# Substitutions in a minibinder against an archaeal PUA domain-containing protein

The target was a PUA domain-containing protein from Archaea.

Target sequence: MREYHLSKSDIDVIMQRIRDGWPRHVSTGIKKPKSLKIIEMDDGSIDDNSILVGEGMILVIKDGMILPFLTMNSLLALFPSVTVDMGAVKHVCNGADVMRPGIVSMDEFDKGGIVGVNDERYGKYIAVGIATVSSNDARAMSKGVVVYNKHYIGDRFWEECKRRSIT

Starting minibinder: MKKLTKEEKAKEIEKALLEKYEALKKAQSKDEASDIMLEMEILLGKAEDLSKEDQKKLKKIVKKALKLYGKLIKYDFPKEEEEKKKQ

Structure prediction before any mutation:
Amino acid sequence: MREYHLSKSDIDVIMQRIRDGWPRHVSTGIKKPKSLKIIEMDDGSIDDNSILVGEGMILVIKDGMILPFLTMNSLLALFPSVTVDMGAVKHVCNGADVMRPGIVSMDEFDKGGIVGVNDERYGKYIAVGIATVSSNDARAMSKGVVVYNKHYIGDRFWEECKRRSIT
Amino acid sequence: MKKLTKEEKAKEIEKALLEKYEALKKAQSKDEASDIMLEMEILLGKAEDLSKEDQKKLKKIVKKALKLYGKLIKYDFPKEEEEKKKQ
């Protein structure tokens, strides 16, 4: 595990990736931080499993995708979400993908978009991931994966941030 | 950390649930109480591979916590309960 402050040019690269990968209405509201620390959890690449921390912003990098950390409630609220029943919560918080039968409601989203996952009882974000299908197609499904789970409560990112008291 | 036996895992989850139950008694807001309850639900989910007897024992703790949570929402944080009904 390595941690260091990103250079100005590296911060610019991160910001460009956010502008390219996030919905326009979300990315246009993100201010470039003056400093940004990265925690590389695995050797080799920042894209494998990394945490970005700076100026009240916590992001994760998983499978080359930059995603909000799960305590970033105001930021996550700008993305579409699905709501899962309480029976699904245990599976999602154990790393399972979000399956259609567990979804009790969903916003509008496109295939490949970033999607938040809320529990139905407490309304908390328990995961964030990538849509496998559009919301329109998902509503027609009776089973199958709707969201690839990329970051969830209790994962490596969550536990490392909790250990560091930066949640 | 090494792999725990099922009995050791059950005791560890029970200890964690009881600690969160005590924290729930001291919760200062609906938001805090909800975070604690969600954590308890997630902990209970980790007990899926335990014996049905251990799962039942652990479920009783979470059920008791849910009753306390309901009282907190109704009597201690009534203004925040109104916001929850919009879901």
């Amino acid at each position: 595990m390595r941690e260091y402050h990103l250079s100005k040019s590296d911060i610019d690269v991160i910001m460009q990736r956010i502008r390219d990968g996030w919905p326009r209405h979300v990315s246009t509201g993100i201010k470039k931080p003056k400093s940004l620390k990265i925690i590389e959890m695995d050797d080799g690449s920042i894209d494998d499993n990394s945490i970005l921390v700076g100026e009240g912003m916590i992001l994760v990098i998983k499978d080359g995708m930059i995603l909000p950390f799960l305590t970033m409630n105001s930021l996550l609220a700008l993305f579409p979400s699905v709501t899962v029943d309480m029976g699904a919560v245990k599976h999602v918080c154990n790393g399972a993908d979000v399956m259609r039968p567990g979804i009790v409601s969903m916003d509008e989203f496109d295939k490949g978009g970033i999607v938040g996952v809320n529990d139905e009882r407490y309304g908390k974000y328990i995961a964030v991931g990538i849509a496998t299908v559009s919301s329109n197609d998902a509503r027609a499904m009776s089973k199958g994966v709707v969201v690839y789970n990329k970051h969830y409560i209790g994962d490596r990112f969550w536990e490392e941030c909790k250990r560091r008291s930066i949640t | 950390m090494k792999k725990l036996t099922k009995e050791e895992k059950a005791k560890e989850i029970e200890k964690a649930l009881l600690e969160k139950y005590e924290a729930l008694k001291k919760a200062q807001s609906k938001d805090e109480a909800s975070d604690i309850m969600l954590e308890m639900e997630i902990l209970l989910g980790k007990a899926e591979d335990l014996s049905k007897e251990d799962q039942k024992k652990l479920k009783k703790i979470v059920k008791k916590a849910l009753k306390l949570y309901g009282k907190l929402i109704k009597y201690d944080f009534p203004k925040e309960e109104e916001e929850k009904k919009k879901q």

All structures and effects described here were computed, and none was confirmed by experiment.

## I42F+Y69A

In the starting design, the first baseline, Ile42 on binder helix 2 rested against target Cys93 and Ile153, while Tyr69 on helix 3 met target Tyr122. Predicted affinity fell sharply with this pair. The mutant could not be placed reliably on the target. Phenylalanine may have crowded its site, or alanine may have left Tyr122 unsupported.

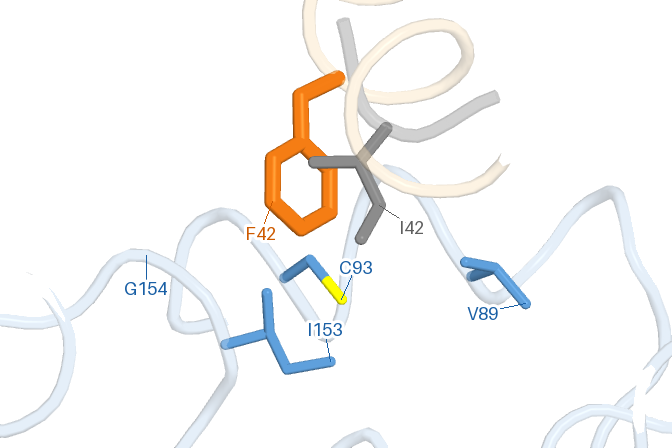
I42F near Val89, Cys93, Ile153 and Gly154, with the old side chain gray, the new one orange and target residues blue. Only one of the repeated predictions is pictured each time, with dashes for its possible hydrogen bonds; only those that persist from model to model count as bonds in the text.

## D31Y+E41R

Binder Asp31 formed a salt bridge with target Lys124. Its helix 2 neighbor Glu41 paired with target Arg121, hydrogen-bonded to Tyr122 and contacted Met86. The substitutions were predicted to diminish binding greatly, and no dependable complex emerged. Both removed an acid facing a basic residue, and the new arginine may also have repelled Arg121.

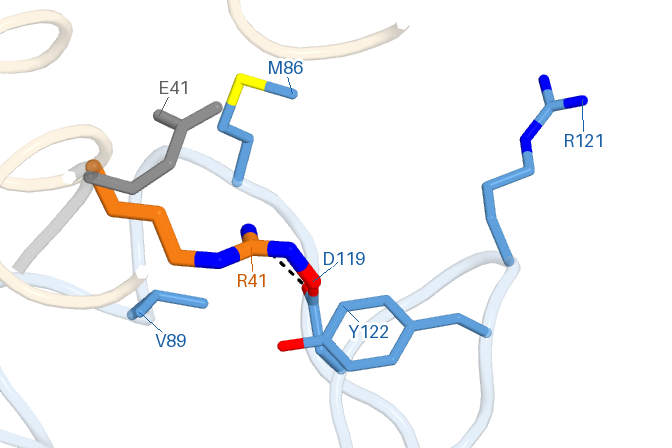
E41R with target Met86, Val89, Asp119, Arg121 and Tyr122.

## G45K+L66I

Gly45 on binder helix 2 only grazed target Lys90, and Leu66 on helix 3 brushed target Arg121 and Tyr122. This mutant was expected to hurt binding badly. Its placement was uncertain, but adding a long, positive side chain beside Lys90 was a plausible cause.

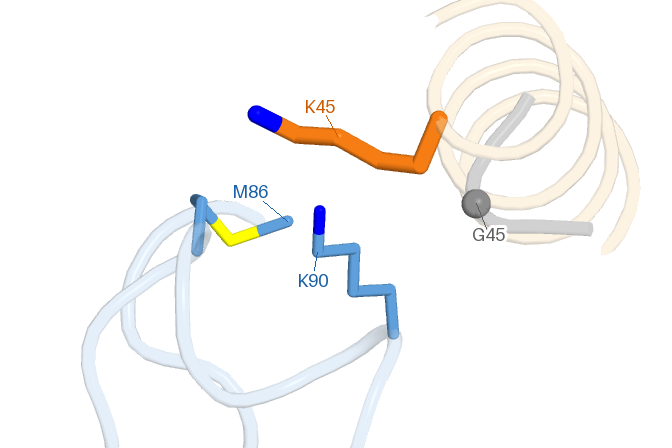
G45K with target Met86 and Lys90.

## L38W+Q87R

Leu38 on binder helix 2 sat among target Tyr122, Lys124 and Ile126, whereas the terminal Gln87 had no lasting partner. Predicted affinity dropped steeply. There was no trustworthy arrangement to inspect, though tryptophan may have been too large for the space leucine filled.

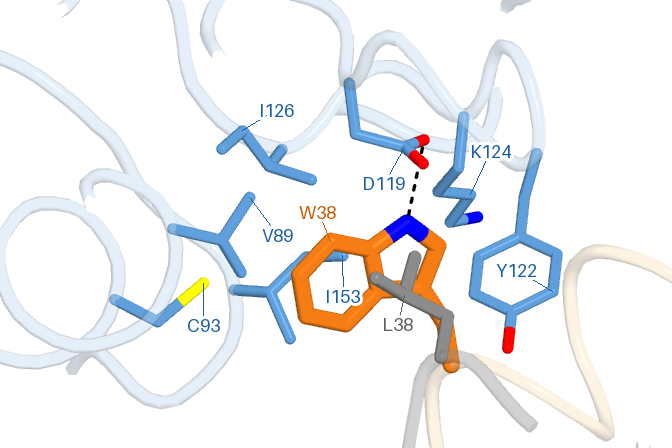
L38W amid target Val89, Cys93, Asp119, Tyr122, Lys124, Ile126 and Ile153.

## M37A+Y69W

Binder Met37 and Tyr69 both leaned on target Tyr122, from helices 2 and 3 respectively. The pair was predicted to boost binding and became the baseline.

Ala37 still touched Tyr122, and Trp69 reached both Tyr122 and target Arg121. Binder Leu66 also settled against Arg121, while Glu41 lost contact with target Met86. A broad indole suits both aromatic rings and arginine's flat end, and shortening residue 37 may have made room for it. Neither substitution was tested alone.

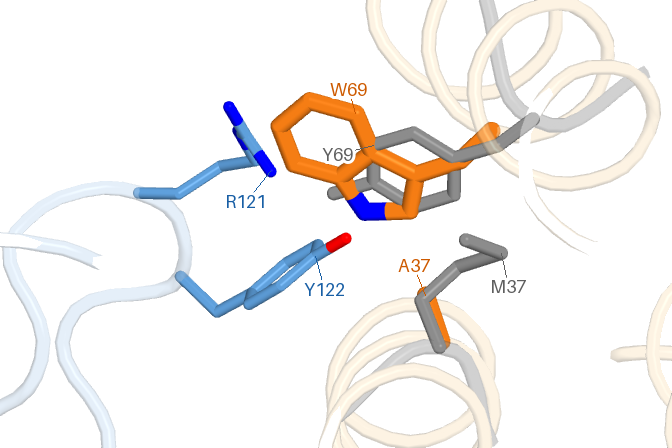
Y69W and M37A with target Arg121 and Tyr122.

## E48D+L66I

Glu48, in a binder loop, lay along target Lys90 and formed a salt bridge with it, while binder Leu66 contacted target Arg121. Predicted affinity rose, and both substitutions joined M37A+Y69W in the baseline.

The shorter Asp48 kept the salt bridge without the packing, and Ile66 stayed against Arg121. A backbone hydrogen bond between binder Asp31 and target Lys124 disappeared. These contacts did not explain the gain. L66I's presence here did make G45K the likelier cause of the earlier drop, although the background differed.

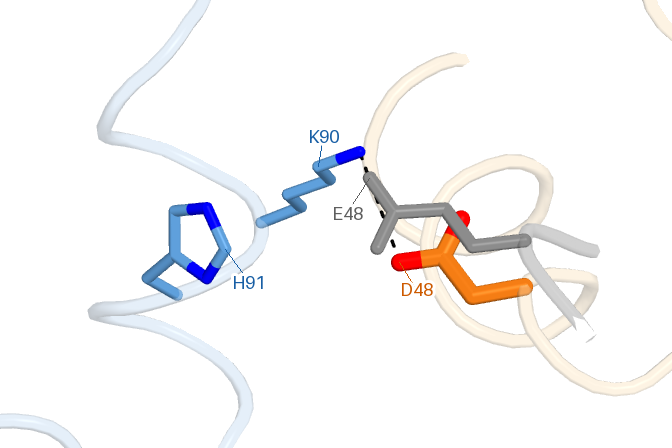
E48D with target Lys90 and His91.

## K3G+E7K

Lys3, near the binder's amino terminus, and Glu7, on helix 1, made no consistent contact with the target. Predicted binding was essentially unchanged, so the baseline stayed. The new residues also remained clear of the interface.

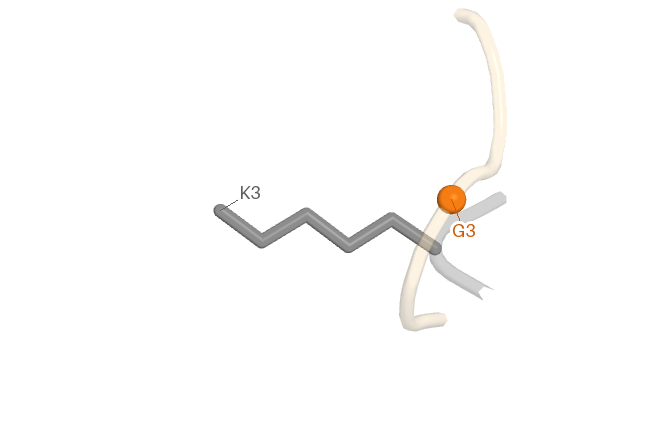
K3G, with no target residue close enough to draw.

## K11A+Y75N

Neither Lys11 on binder helix 1 nor Tyr75 on helix 3 regularly touched the target. The mutant was predicted to be neutral and was not kept. Neither replacement found a partner, and a new contact between binder Leu38 and target Asp119 brought no apparent benefit.

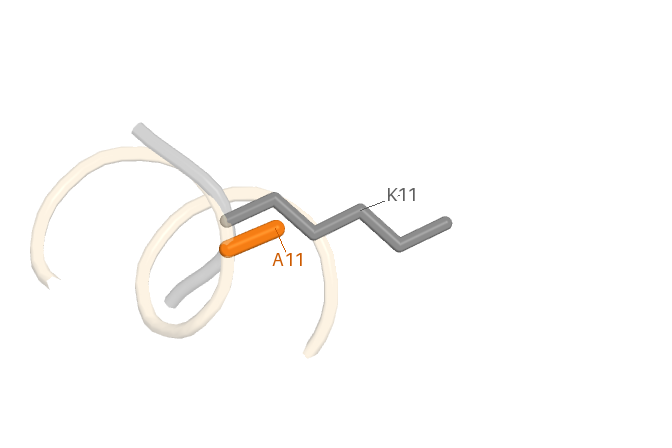
K11A, with no target residue nearby.

## I66E+W69M

Binder Ile66 rested on target Arg121, and Trp69 spanned Arg121 and Tyr122. Replacing both was expected to hurt binding severely.

Glu66 formed a salt bridge with Arg121, but Met69 touched only Tyr122. Binder Glu41 lost its hydrogen bond and packing with Tyr122. The new charge pair apparently could not make up for poorer coverage of this target loop.

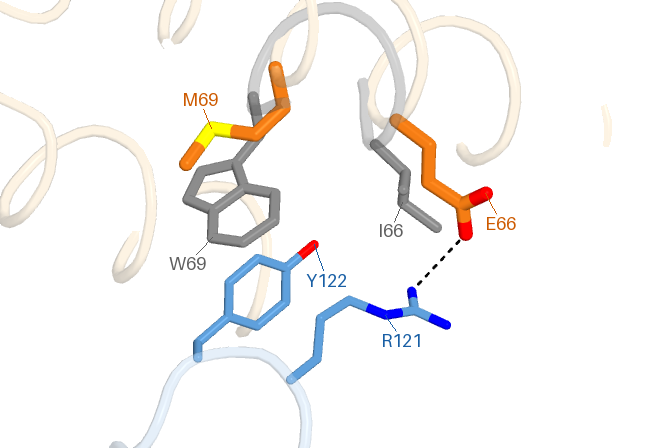
W69M and I66E with target Arg121 and Tyr122.

## G45Q+I66E

Binder Gly45 lay at the fringe of target Lys90, and Ile66 contacted target Arg121. Predicted affinity fell far below the baseline.

Gln45 only skimmed target Val89, Lys90 and Cys93. Glu66 both lay against Arg121 and paired with its charge, but binder Glu41 again lost its hydrogen bond to Tyr122, and Ser34 shifted from Tyr122 to target Lys124. The repeated loss suggested that Glu66 disturbed its surroundings, though a contribution from Gln45 could not be excluded.

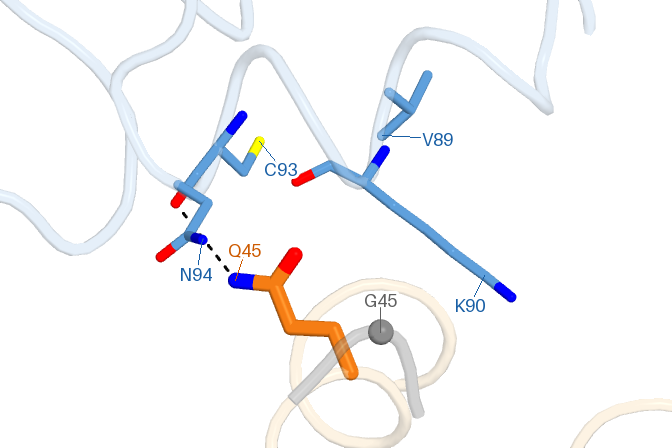
G45Q with target Val89, Lys90, Cys93 and Asn94.

## I42T+D48L

Binder Ile42 covered target Cys93 and Ile153, and Asp48 paired with target Lys90. The mutant was predicted to diminish binding heavily and gave no credible complex. Threonine offers less hydrophobic surface and leucine cannot form a salt bridge, so either could have been responsible.

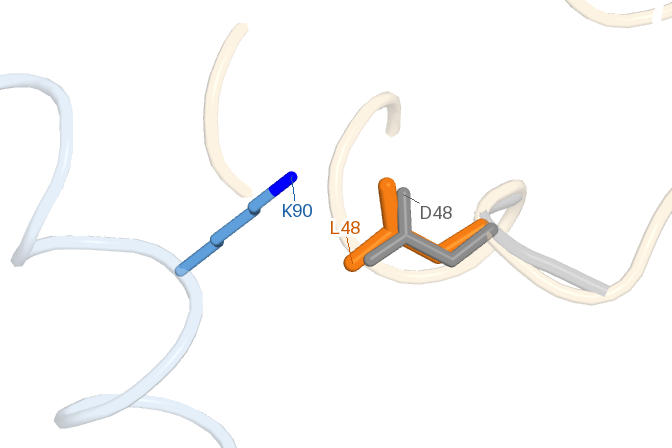
D48L near target Lys90, with the mutant laid onto the baseline's pose.

## L18K+D76K

Leu18 on binder helix 1 and Asp76 on helix 3 had no regular target partners. Predicted affinity held level, and the baseline stood. Neither lysine engaged the target, although binder Asp31 regained its backbone hydrogen bond to target Lys124.

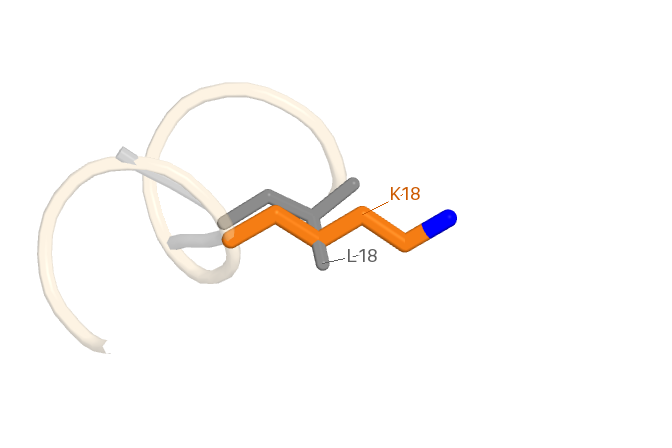
L18K, too far from the target for any of its residues to appear.

## L58F+G70E

Leu58 and Gly70, both on binder helix 3, lacked persistent target contacts. The pair was expected neither to help nor to hurt and was set aside. The replacements stayed off the interface, and the same backbone hydrogen bond returned without evident effect.

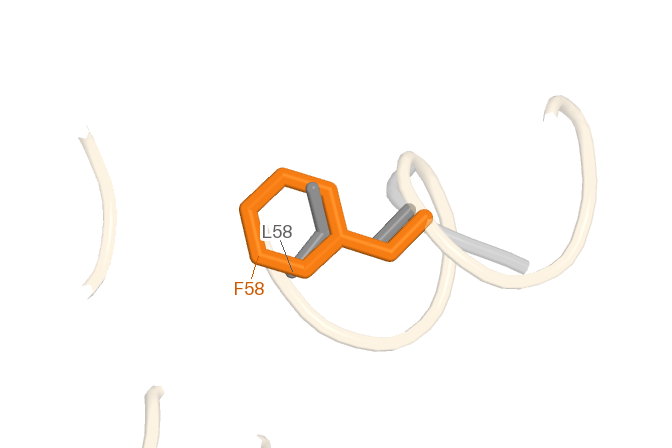
L58F, with no target residue in range.

## L18K+K71S

Binder Leu18 was changed again, this time with Lys71 on helix 3, which also had no stable target contact. Predicted binding hardly moved, leaving the baseline in place. Neither new residue engaged the target. The backbone hydrogen bond reappeared here too, suggesting that it mattered little.

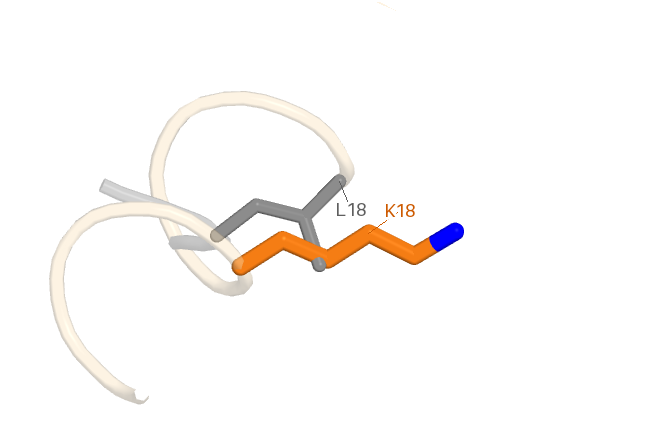
L18K in this mutant, again with no target residue nearby.

## A16L+E39M

Ala16 on binder helix 1 and Glu39 on helix 2 made no sustained contact with the target. Predicted affinity stayed about the same, and neither substitution was retained.

Leu16 found no partner, but Met39 reached target Ile153 and Trp158, and binder Leu38 touched target Asp119. Methionine suits such hydrophobic neighbors, yet the extra contact at the rim seemed to add little.

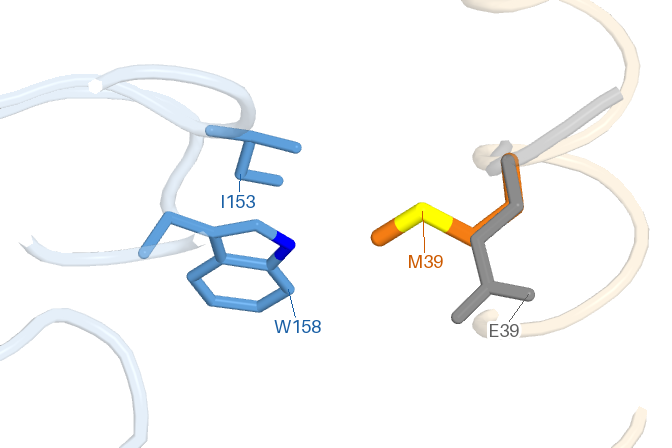
E39M with target Ile153 and Trp158.

## D31H+I66F

Binder Asp31 held a salt bridge to target Lys124, and Ile66 met target Arg121. A large fall in affinity was predicted.

His31 made a hydrogen bond in place of the salt bridge, and Phe66 touched both Arg121 and Tyr122. Binder Ser34 and Glu41 lost their hold on Tyr122, including Glu41's hydrogen bond, and picked up target Lys124 and Met86 respectively. The ring may have displaced these neighbors, and the lost charge may have added to the cost.

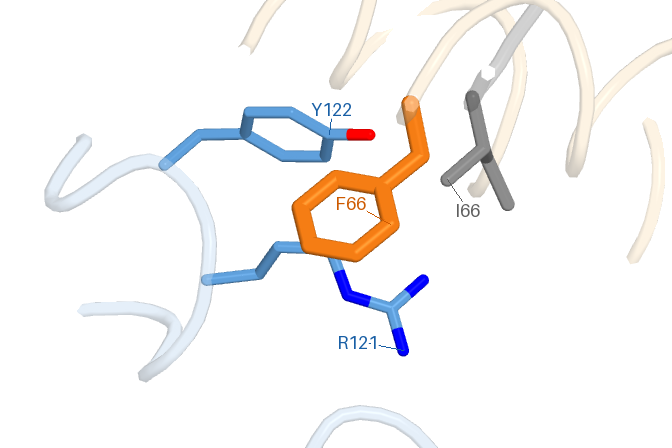
I66F with target Arg121 and Tyr122.

## I42M+I66V

Binder Ile42 sat against target Cys93 and Ile153, with Ile66 against target Arg121. These conservative substitutions were predicted to diminish binding markedly.

Met42 kept both partners and added target Val89 and Ile126, while Val66 still touched Arg121. The contacts did not account for the loss, though flexible methionine or smaller valine may have fitted less snugly.

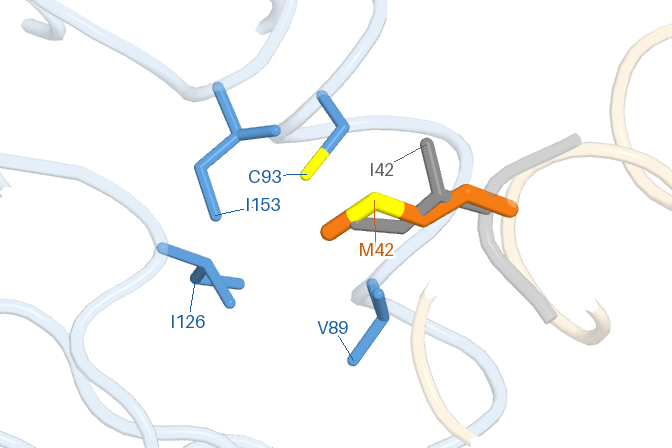
I42M with target Val89, Cys93, Ile126 and Ile153.

## What the predictions favored

The best design carried M37A+E48D+L66I+Y69W. Its interface was modelled with confidence, and its predicted binding was far better than the starting design's.

Final sequence: MKKLTKEEKAKEIEKALLEKYEALKKAQSKDEASDIALEMEILLGKADDLSKEDQKKLKKIVKKAIKLWGKLIKYDFPKEEEEKKKQ

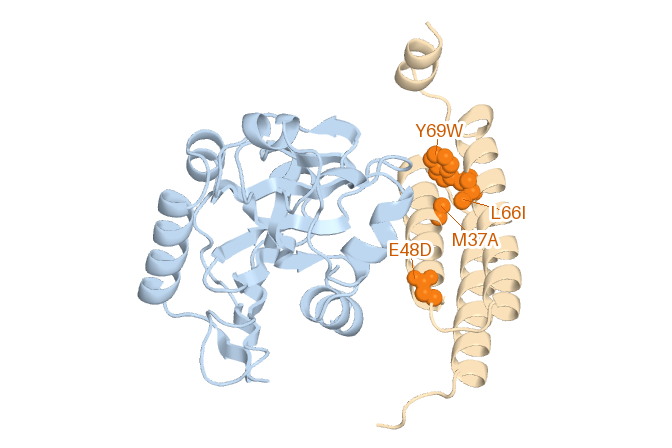
The final complex, with the target pale blue, the binder pale orange and the side chains that differ from the start as orange spheres.

The predictions favored close coverage of the target's Arg121 and Tyr122 loop, with binder Trp69 spanning both, Ile66 against Arg121, and small Ser34 and Ala37 beside Tyr122. They also favored medium-sized, branched hydrophobic residues on binder helix 2: Leu38 among target Tyr122, Lys124 and Ile126, and Ile42 against target Cys93 and Ile153.

Around this center, the preferred design met the target's positive charges with acids. Binder Asp31 and Asp35 faced Lys124, Asp48 faced Lys90, and Glu41 faced Arg121 while hydrogen-bonding to Tyr122. Changes away from the interface made little predicted difference.

Because substitutions came in pairs, individual effects remained inferences. With that limit, the predictions argued against removing the acids at binder positions 31, 41 and 48, enlarging Leu38 or Gly45, replacing Ile42, or giving up the aromatic ring at 69. They also disfavored glutamate, phenylalanine or valine at 66, even in mutants that gained a salt bridge or extra contacts.